Variants of an antibody Fv against a cyanobacterial ketosteroid isomerase family protein

Target sequence: MTIANTEHSRITIEGIDEPTISRYFETLNAGEFGQTAGLFAESGTLIAPFEEGVTGREAIEAYLSEEAKGLIAFPRQGTREVFEDGSLQIVVVGKVQTPLFTVNVEWTFRLTPAGQIESVTVKLLANPRELLNLRQFA

Starting Fv: VH: QVQLVQSGAEVKKPGASVKVSCKAFGYTFTDYFIHWVRQAPGQGLEWVGWINPDSGETNYAQKFQGRVTMTRDTSISTAYMELSRLRSDDTAVYYCARMDDDYLALDIWGQGTMVTVSS VL: DIQMTQSPSSVSASVGDRVTIACRASESVQFFFNWYQQRPGKAPQLLIYARSQLQSGVPSRFSGSGSGTDFTLTINSLQPEDFATYYCQQVLGPPVTFGGGTKLEIK

Modelled complex:
């Protein structure tokens, strides 16, 4: 295995063209957790599986540096909803590769009208049938 | 109810092979990985590997690579583990267990199959 | 391989006691960490998943805590049915590994 300079893999998500969402996954997969945290609003919250939530950019960066290292996200497709105040909800489904196996994941983002991440909730999905139900939902 | 039922105890001589079965009831067999874990008498738990029943993909602990084969028959919701070139230190109870993808934990275990290897 | 080290290897305690069992991973396993209970002559049963989440049907006297490499199982107000061996497990990387076990004896 050759160690090379860090670069981002381009991320394309079917149904989602918001740059903030693509950047979230690109920086996360590159291990550039400071850049990932920088996508959040000042009071933004990351709610990881089985956790109550981590609020604030500094805390989010620290959390990701400890808990997301070695995980690679493969977002596949998503849907969006625009609210009256201009804020967005974006639901993305895909997979996360761990060193041991691949798991199905749902990310639910809330974006401010300015396009910053107000919150993201990460949920593990039990099986392929849940992914098919999400397709119907979309 | 959800359960895993394993084949009965086996007594084998060194050099032989054993094939243990694990039949699933009460859930969609292809939706959950099956892990195999063994326990030598008076000892702890040792992971052997897993099989994805949907694809047939497997992952084996290096210690067993080349001696273990995990298969399944989706038409009868049954997983199998075959261990070849048996030796006395393979004497153990062999468990199959289902991994819950939501929890990433072995939430349903079979009753165990005792495999005794003796001359 | 990620080594899982449990301590103590055995403990004797009385009904009503608070018991703490420790497990240390040789490297961070994040939330990919579980506890199992194995009663004599029985298959293991899932007790706690994702380091602190109580499996359905498990009494609230059981709790899990910890982060990264250091994990603790706590049993408050020990009951006679808690006589068992307890195993920690990581599921982050292959091979899946278990701790060596902690045998809990009730006096």
């Amino acid at each position: 295995m050759t160690i090379a300079n860090t670069e981002h893999s381009r991320i394309t998500i079917e149904g989602i063209d918001e740059p903030t969402i693509s950047r979230y996954f690109e920086t996360l997969n590159a291990g550039e957790f400071g850049q990932t945290a920088g996508l959040f609003a000042e009071s933004g919250t990351l709610i990881a599986p089985f956790e109550e939530g981590v609020t604030g950019r500094e805390a989010i960066e620290a959390y990701l540096s400890e808990e997301a290292k070695g995980l690679i996200a493969f977002p596949r497709q998503g849907t969006r909803e625009v609210f009256e105040d201009g804020s967005l909800q974006i639901v993305v489904v895909g997979k996360v590769q761990t060193p041991l196996f691949t798991v199905n994941v749902e990310w639910t983002f809330r974006l401010t009208p300015a396009g910053q991440i107000e919150s993201v909730t990460v949920k593990l999905l039990a099986n392929p049938r849940e992914l098919l139900n999400l397709r119907q939902f979309a | 109810q959800v359960q895993l039922v394993q084949s009965g105890a086996e007594v084998k001589k060194p050099g032989a092979s054993v094939k243990v079965s694990c039949k699933a009831f009460g859930y969609t067999f292809t939706d959950y990985f099956i892990h195999w874990v063994r326990q030598a008498p008076g000892q702890g738990l040792e992971w052997v590997g897993w099989i994805n029943p949907d694809s047939g993909e497997t992952n084996y602990a290096q210690k067993f690579q080349g001696r273990v084969t995990m298969t399944r028959d989706t038409s009868i919701s049954t997983a199998y583990m075959e261990l070849s070139r048996l030796r006395s230190d393979d004497t153990a109870v062999y468990y199959c267990a289902r991994m819950d993808d939501d929890y990433l934990a072995l939430d349903i275990w079979g009753q165990g199959t005792m495999v005794t290897v003796s001359s | 391989d990620i080594q899982m080290t449990q301590s103590p290897s055995s403990v004797s305690a009385s009904v009503g006691d608070r018991v703490t069992i420790a497990c240390r991973a040789s490297e961070s396993v994040q939330f990919f960490f579980n506890w199992y209970q194995q009663r004599p002559g029985k298959a293991p049963q899932l007790l706690i998943y994702a380091r602190s989440q109580l499996q359905s049907g498990v009494p609230s006297r059981f709790s899990g805590s910890g982060s990264g490499t250091d994990f603790t199982l706590t049993i408050n107000s020990l009951q006679p049915e808690d006589f068992a061996t307890y195993y920690c497990q990581q599921v982050l990387g292959p091979p899946v590994t278990f701790g060596g076990g902690t045998k809990l004896e009730i006096k």

The target is a ketosteroid isomerase family protein from Cyanophyceae. Its site includes a loop at P99 and L100, the flanking strand residues T98 and F101, the stretch from L124 to N127, a loop carrying F50 and E51, and the helix residue E67. Binder residues are always labelled heavy or light, and numbering is sequential along each chain. All structures and binding effects described here are computed rather than measured.

The first candidate, light F32L, is predicted to bind far less tightly than the starting design. Light F32, in CDR-L1, rests against target T98, whereas the leucine variant cannot be placed reliably on the target. This suggests that a smaller, branched side chain is a poor substitute for the flat ring. The phenylalanine stays.

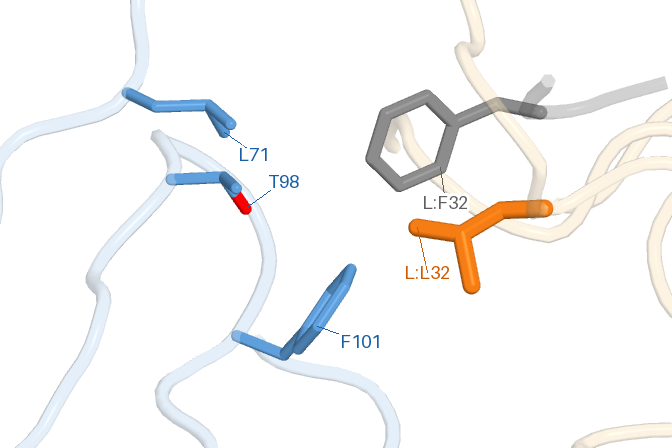
Light F32L beside target L71, T98 and F101, with the old side chain in gray, the new one in orange and target residues in blue. Here and below, any dashes link polar atoms that lie close in one sampled model; only those that persist from model to model count as bonds in the text.

Light P94F is predicted to be strongly destabilizing for binding. This CDR-L3 proline lies against target P99 and L100, and with phenylalanine no dependable binding mode emerges. Proline is compact and restricts the backbone, so an aromatic side chain may crowd the target or change the shape of the CDR. The starting design is retained.

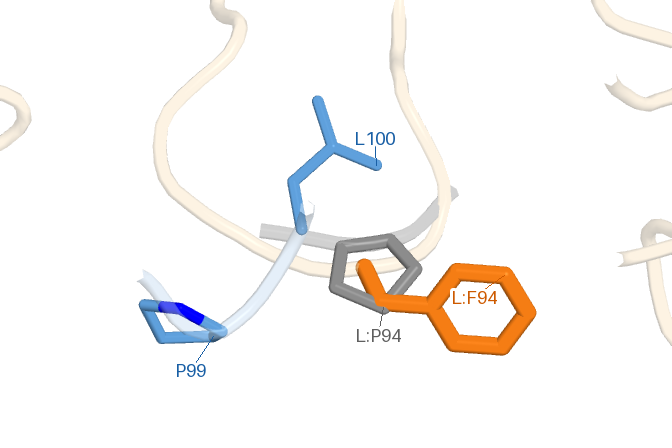
Light P94F with target P99 and L100.

Heavy D102F gives an impaired binder in the prediction. In CDR-H3, the aspartate touches target A126 and hydrogen-bonds to its backbone. Phenylalanine cannot form that bond, but the variant's position on the target is uncertain, so contacts cannot establish the cause. The replacement is set aside.

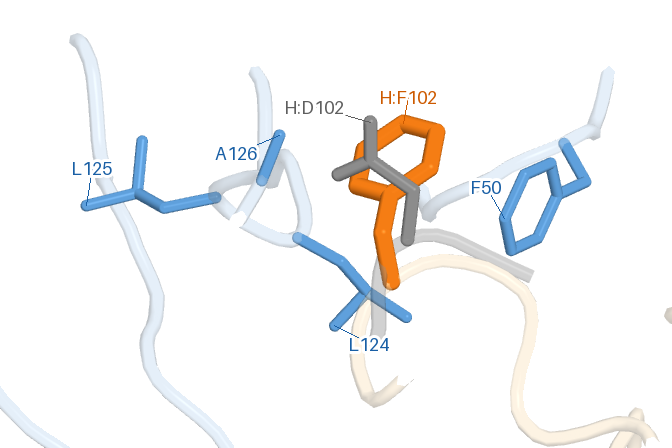
Heavy D102F with target F50, L124, L125 and A126.

Light V96L is expected to underperform the starting design by a wide margin. The CDR-L3 valine meets target L100, and the variant yields no well-defined complex. Leucine is also hydrophobic but one carbon longer, which suggests little spare room here. The valine remains.

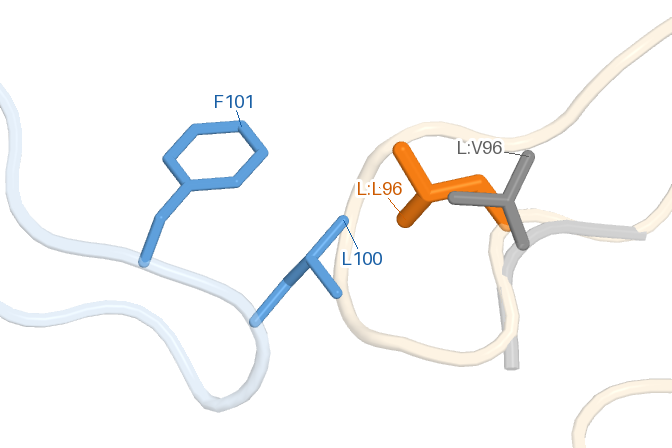
Light V96L, laid onto the earlier design's pose, with target L100 and F101.

Heavy D102R is predicted to bind far more tightly than the starting design. Arginine still lies against target A126, although the backbone hydrogen bond disappears and heavy L104 loses contact with target V103. These changes do not explain the gain. Since phenylalanine also removes the negative charge yet fares poorly, the benefit may come from arginine's positive charge or flexible reach. This candidate becomes the best design so far.

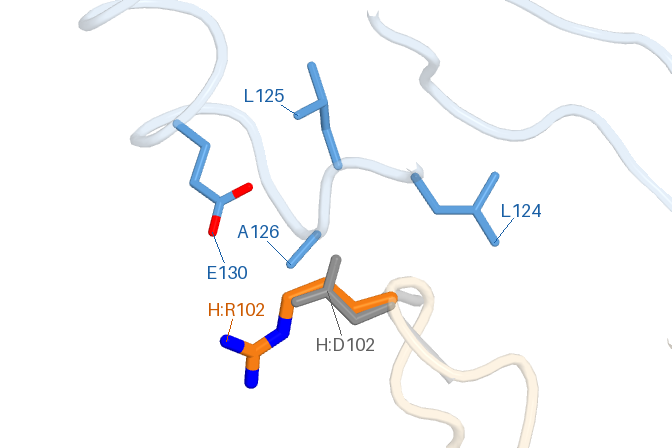
Heavy D102R with target L124, L125, A126 and E130.

On that background, light P94W is computed to be destabilizing for binding. Tryptophan keeps the contact with target L100 but gives up target P99. Heavy F33 and heavy W50 also lose their contacts with target F101 and L100, respectively, while heavy Y103 gains target F50 and heavy L104 regains target V103. Together with the phenylalanine result, this suggests that a large ring here disturbs the fit around the target loop. The proline is kept.

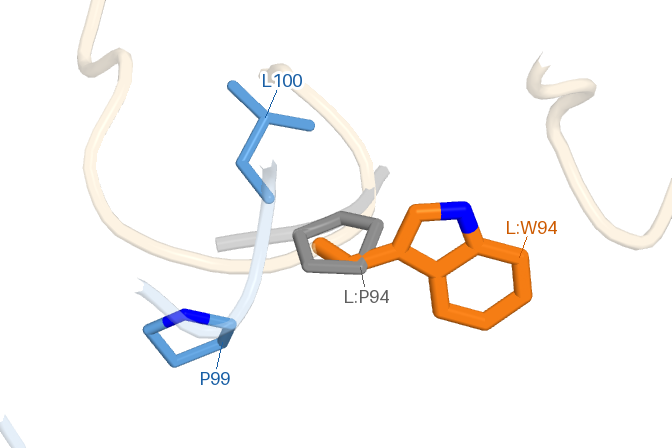
Light P94W with target P99 and L100.

Heavy W50L is modelled as a roughly equivalent binder to the best design so far. The CDR-H2 tryptophan spans target L100 and F101, whereas leucine reaches only the former. Target L100 also loses its backbone hydrogen bond with light L92 and its contact with light V96. The contacts do not show why these losses cost so little. The replacement is not carried forward.

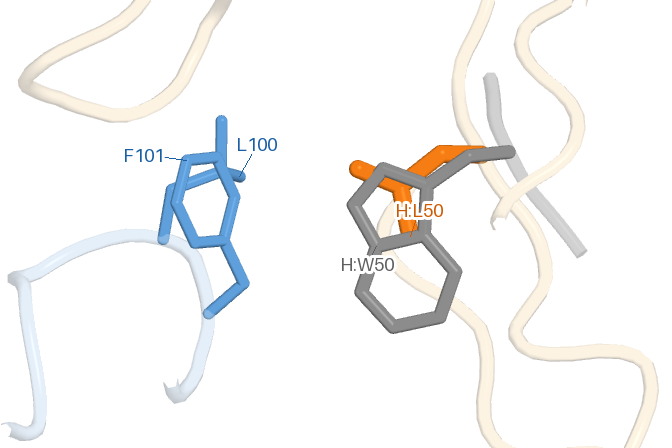
Heavy W50L with target L100 and F101.

Light F31I is predicted to outperform the best design so far. The CDR-L1 phenylalanine sits against target P49 and F50. Isoleucine retains the F50 contact, and its backbone forms a hydrogen bond to target E67. Elsewhere, light L92 picks up target P99 and heavy D101 loses target A126. The smaller hydrophobic side chain may let CDR-L1 settle against the target helix. Light F31I is carried forward with heavy D102R.

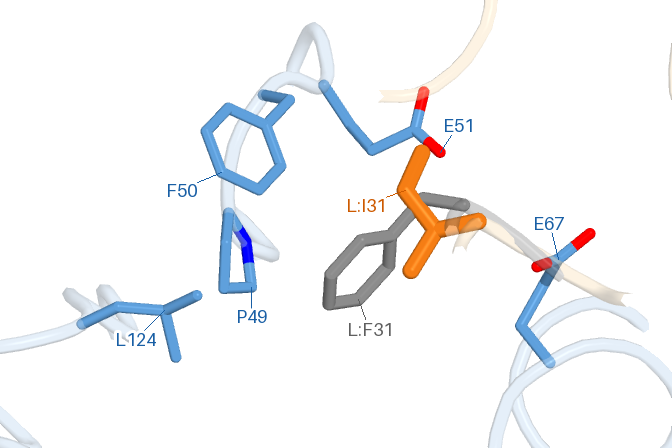
Light F31I with target P49, F50, E51, E67 and L124.

Light G93V is expected to bind about as tightly as the best design so far. The CDR-L3 glycine only grazes target P99 and L100. Valine makes fuller contact with target P99, but light I31 comes away from target F50, so gain and loss may cancel. The glycine stays.

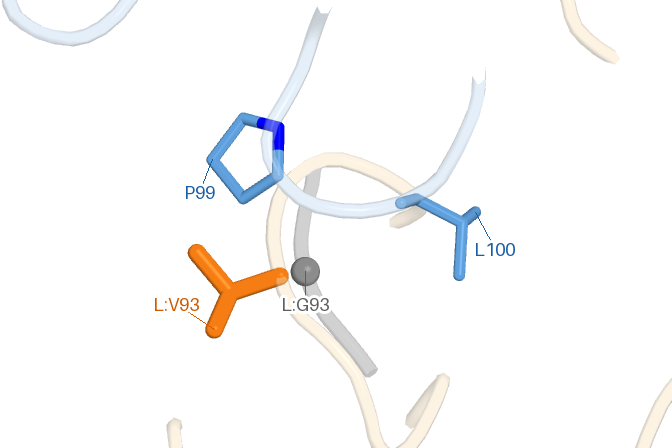
Light G93V with target P99 and L100.

Heavy D101L is computed to be stabilizing for binding. In the best design so far, this CDR-H3 aspartate lies against target V103, while leucine merely brushes target T102, V103 and L124 to A126. Heavy D31 gains a hydrogen bond to target N127, and light L92 loses its backbone hydrogen bond with target L100. Direct packing does not account for the result. One plausible reason is that a charged group no longer has to shed water beside a largely nonpolar surface. Heavy D101L joins the retained replacements.

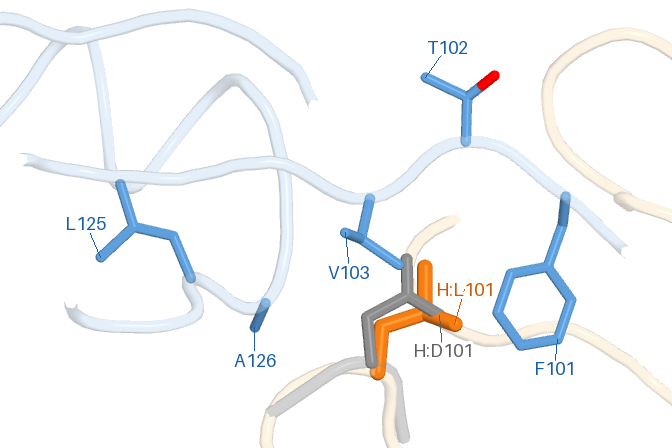
Heavy D101L with target F101, T102, V103, L125 and A126.

Light F32Y is predicted to be an impaired binder relative to this updated design. Phenylalanine now touches both target L71 and T98, and tyrosine keeps only the latter. Light Q30 also loses its hydrogen bond to the backbone of target E67. The added hydroxyl may fit poorly and shift CDR-L1. With leucine also unfavorable, the position appears to prefer an unsubstituted aromatic ring, and the phenylalanine is kept.

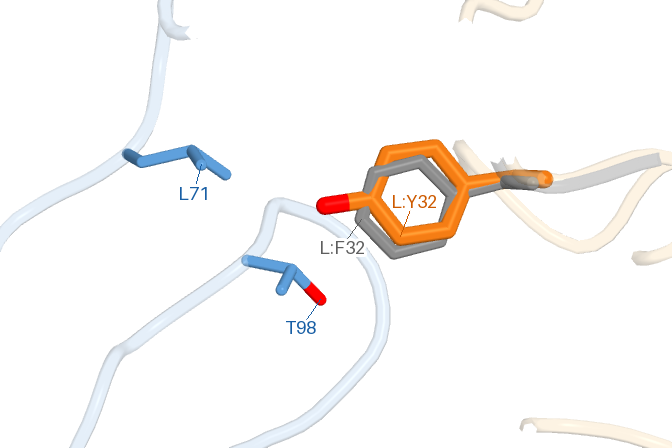
Light F32Y with target L71 and T98.

Heavy F33E is expected to perform like the best design so far. Both side chains at this CDR-H1 position contact target F101. Light V91 gains a contact with that same residue, while heavy W50 loses target L100 and F101. The tolerance suggests that glutamate's methylene groups can meet the target ring without burying the charge. The replacement is not adopted.

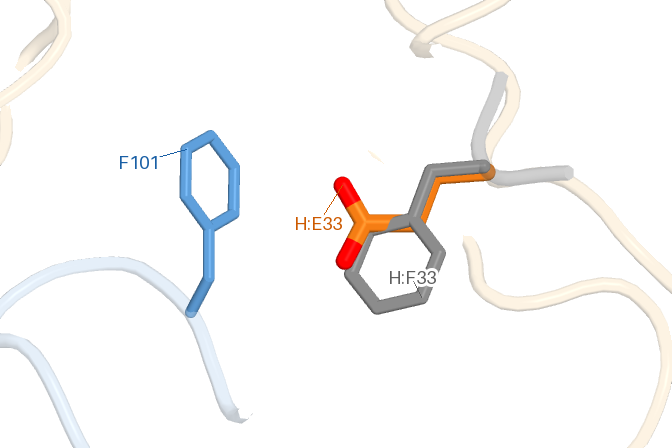
Heavy F33E with target F101.

Heavy D31T is predicted to bind about as tightly as the best design so far. The CDR-H1 aspartate touches target N127 and hydrogen-bonds to it, and threonine preserves the contact without the bond. That bond therefore seems to add little, which also makes it a doubtful explanation for the benefit of heavy D101L. The aspartate remains.

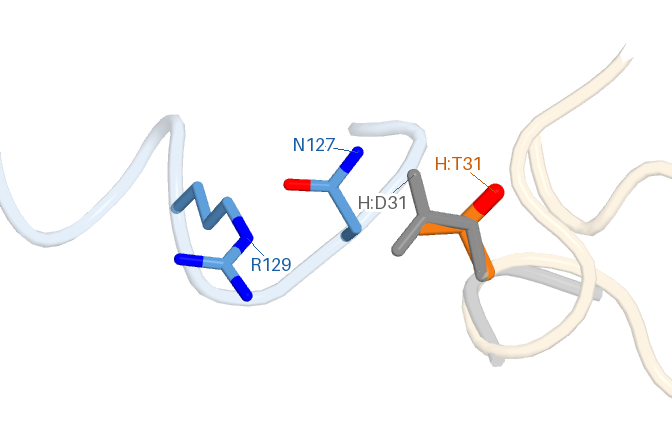
Heavy D31T with target N127 and R129.

Heavy F33L is computed to be neutral for binding. Leucine leans on target F101, as phenylalanine does. In agreement with the glutamate candidate, the contact does not appear to need an aromatic side chain. The design is left unchanged.

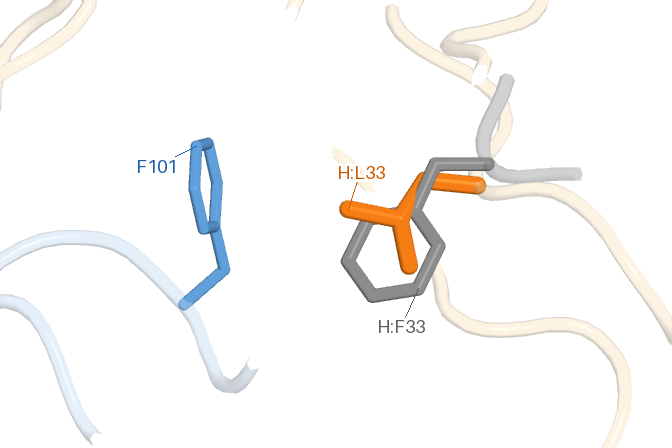
Heavy F33L with target F101.

The best design overall combines heavy D101L, heavy D102R and light F31I. It is predicted to bind far more tightly than the starting Fv, and its interface is modelled with confidence.

Final Fv: VH: QVQLVQSGAEVKKPGASVKVSCKAFGYTFTDYFIHWVRQAPGQGLEWVGWINPDSGETNYAQKFQGRVTMTRDTSISTAYMELSRLRSDDTAVYYCARMDLRYLALDIWGQGTMVTVSS VL: DIQMTQSPSSVSASVGDRVTIACRASESVQIFFNWYQQRPGKAPQLLIYARSQLQSGVPSRFSGSGSGTDFTLTINSLQPEDFATYYCQQVLGPPVTFGGGTKLEIK

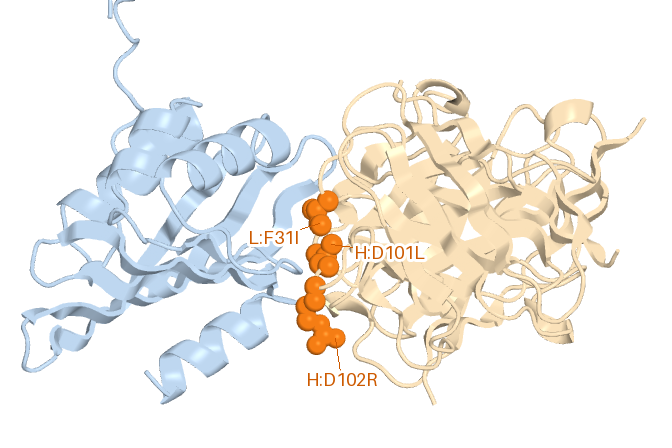
The whole final complex, with the target in pale blue, the binder in pale orange and the side chains that differ from the start as orange spheres.

Against this target, the predictions favor closely fitted hydrophobic side chains with polar contacts alongside. The positions most sensitive to the replacements tried are light F32 against target L71 and T98, light P94 against target P99 and L100, and light V96 against target L100. They appear to need a plain phenyl ring, a compact proline and a short branched side chain, respectively. Heavy W47, heavy M99 and heavy L104 add cover over target L100 and F101, but are untested. Beside target F50, isoleucine is preferred to phenylalanine at light 31. Light Q30 and light R51, also untested, supply hydrogen bonds to the target backbone and salt bridges to target E51 and E67, respectively.

Near target L124 to A126, the predictions favor leucine at heavy 101 and arginine at heavy 102, which in the final design lies along target L125 and A126. Heavy 31, 33 and 50 tolerate the replacements examined, without benefit. The choices to avoid are aspartate at heavy 101, aspartate or phenylalanine at heavy 102, leucine or tyrosine at light 32, large aromatics at light 94 and leucine at light 96.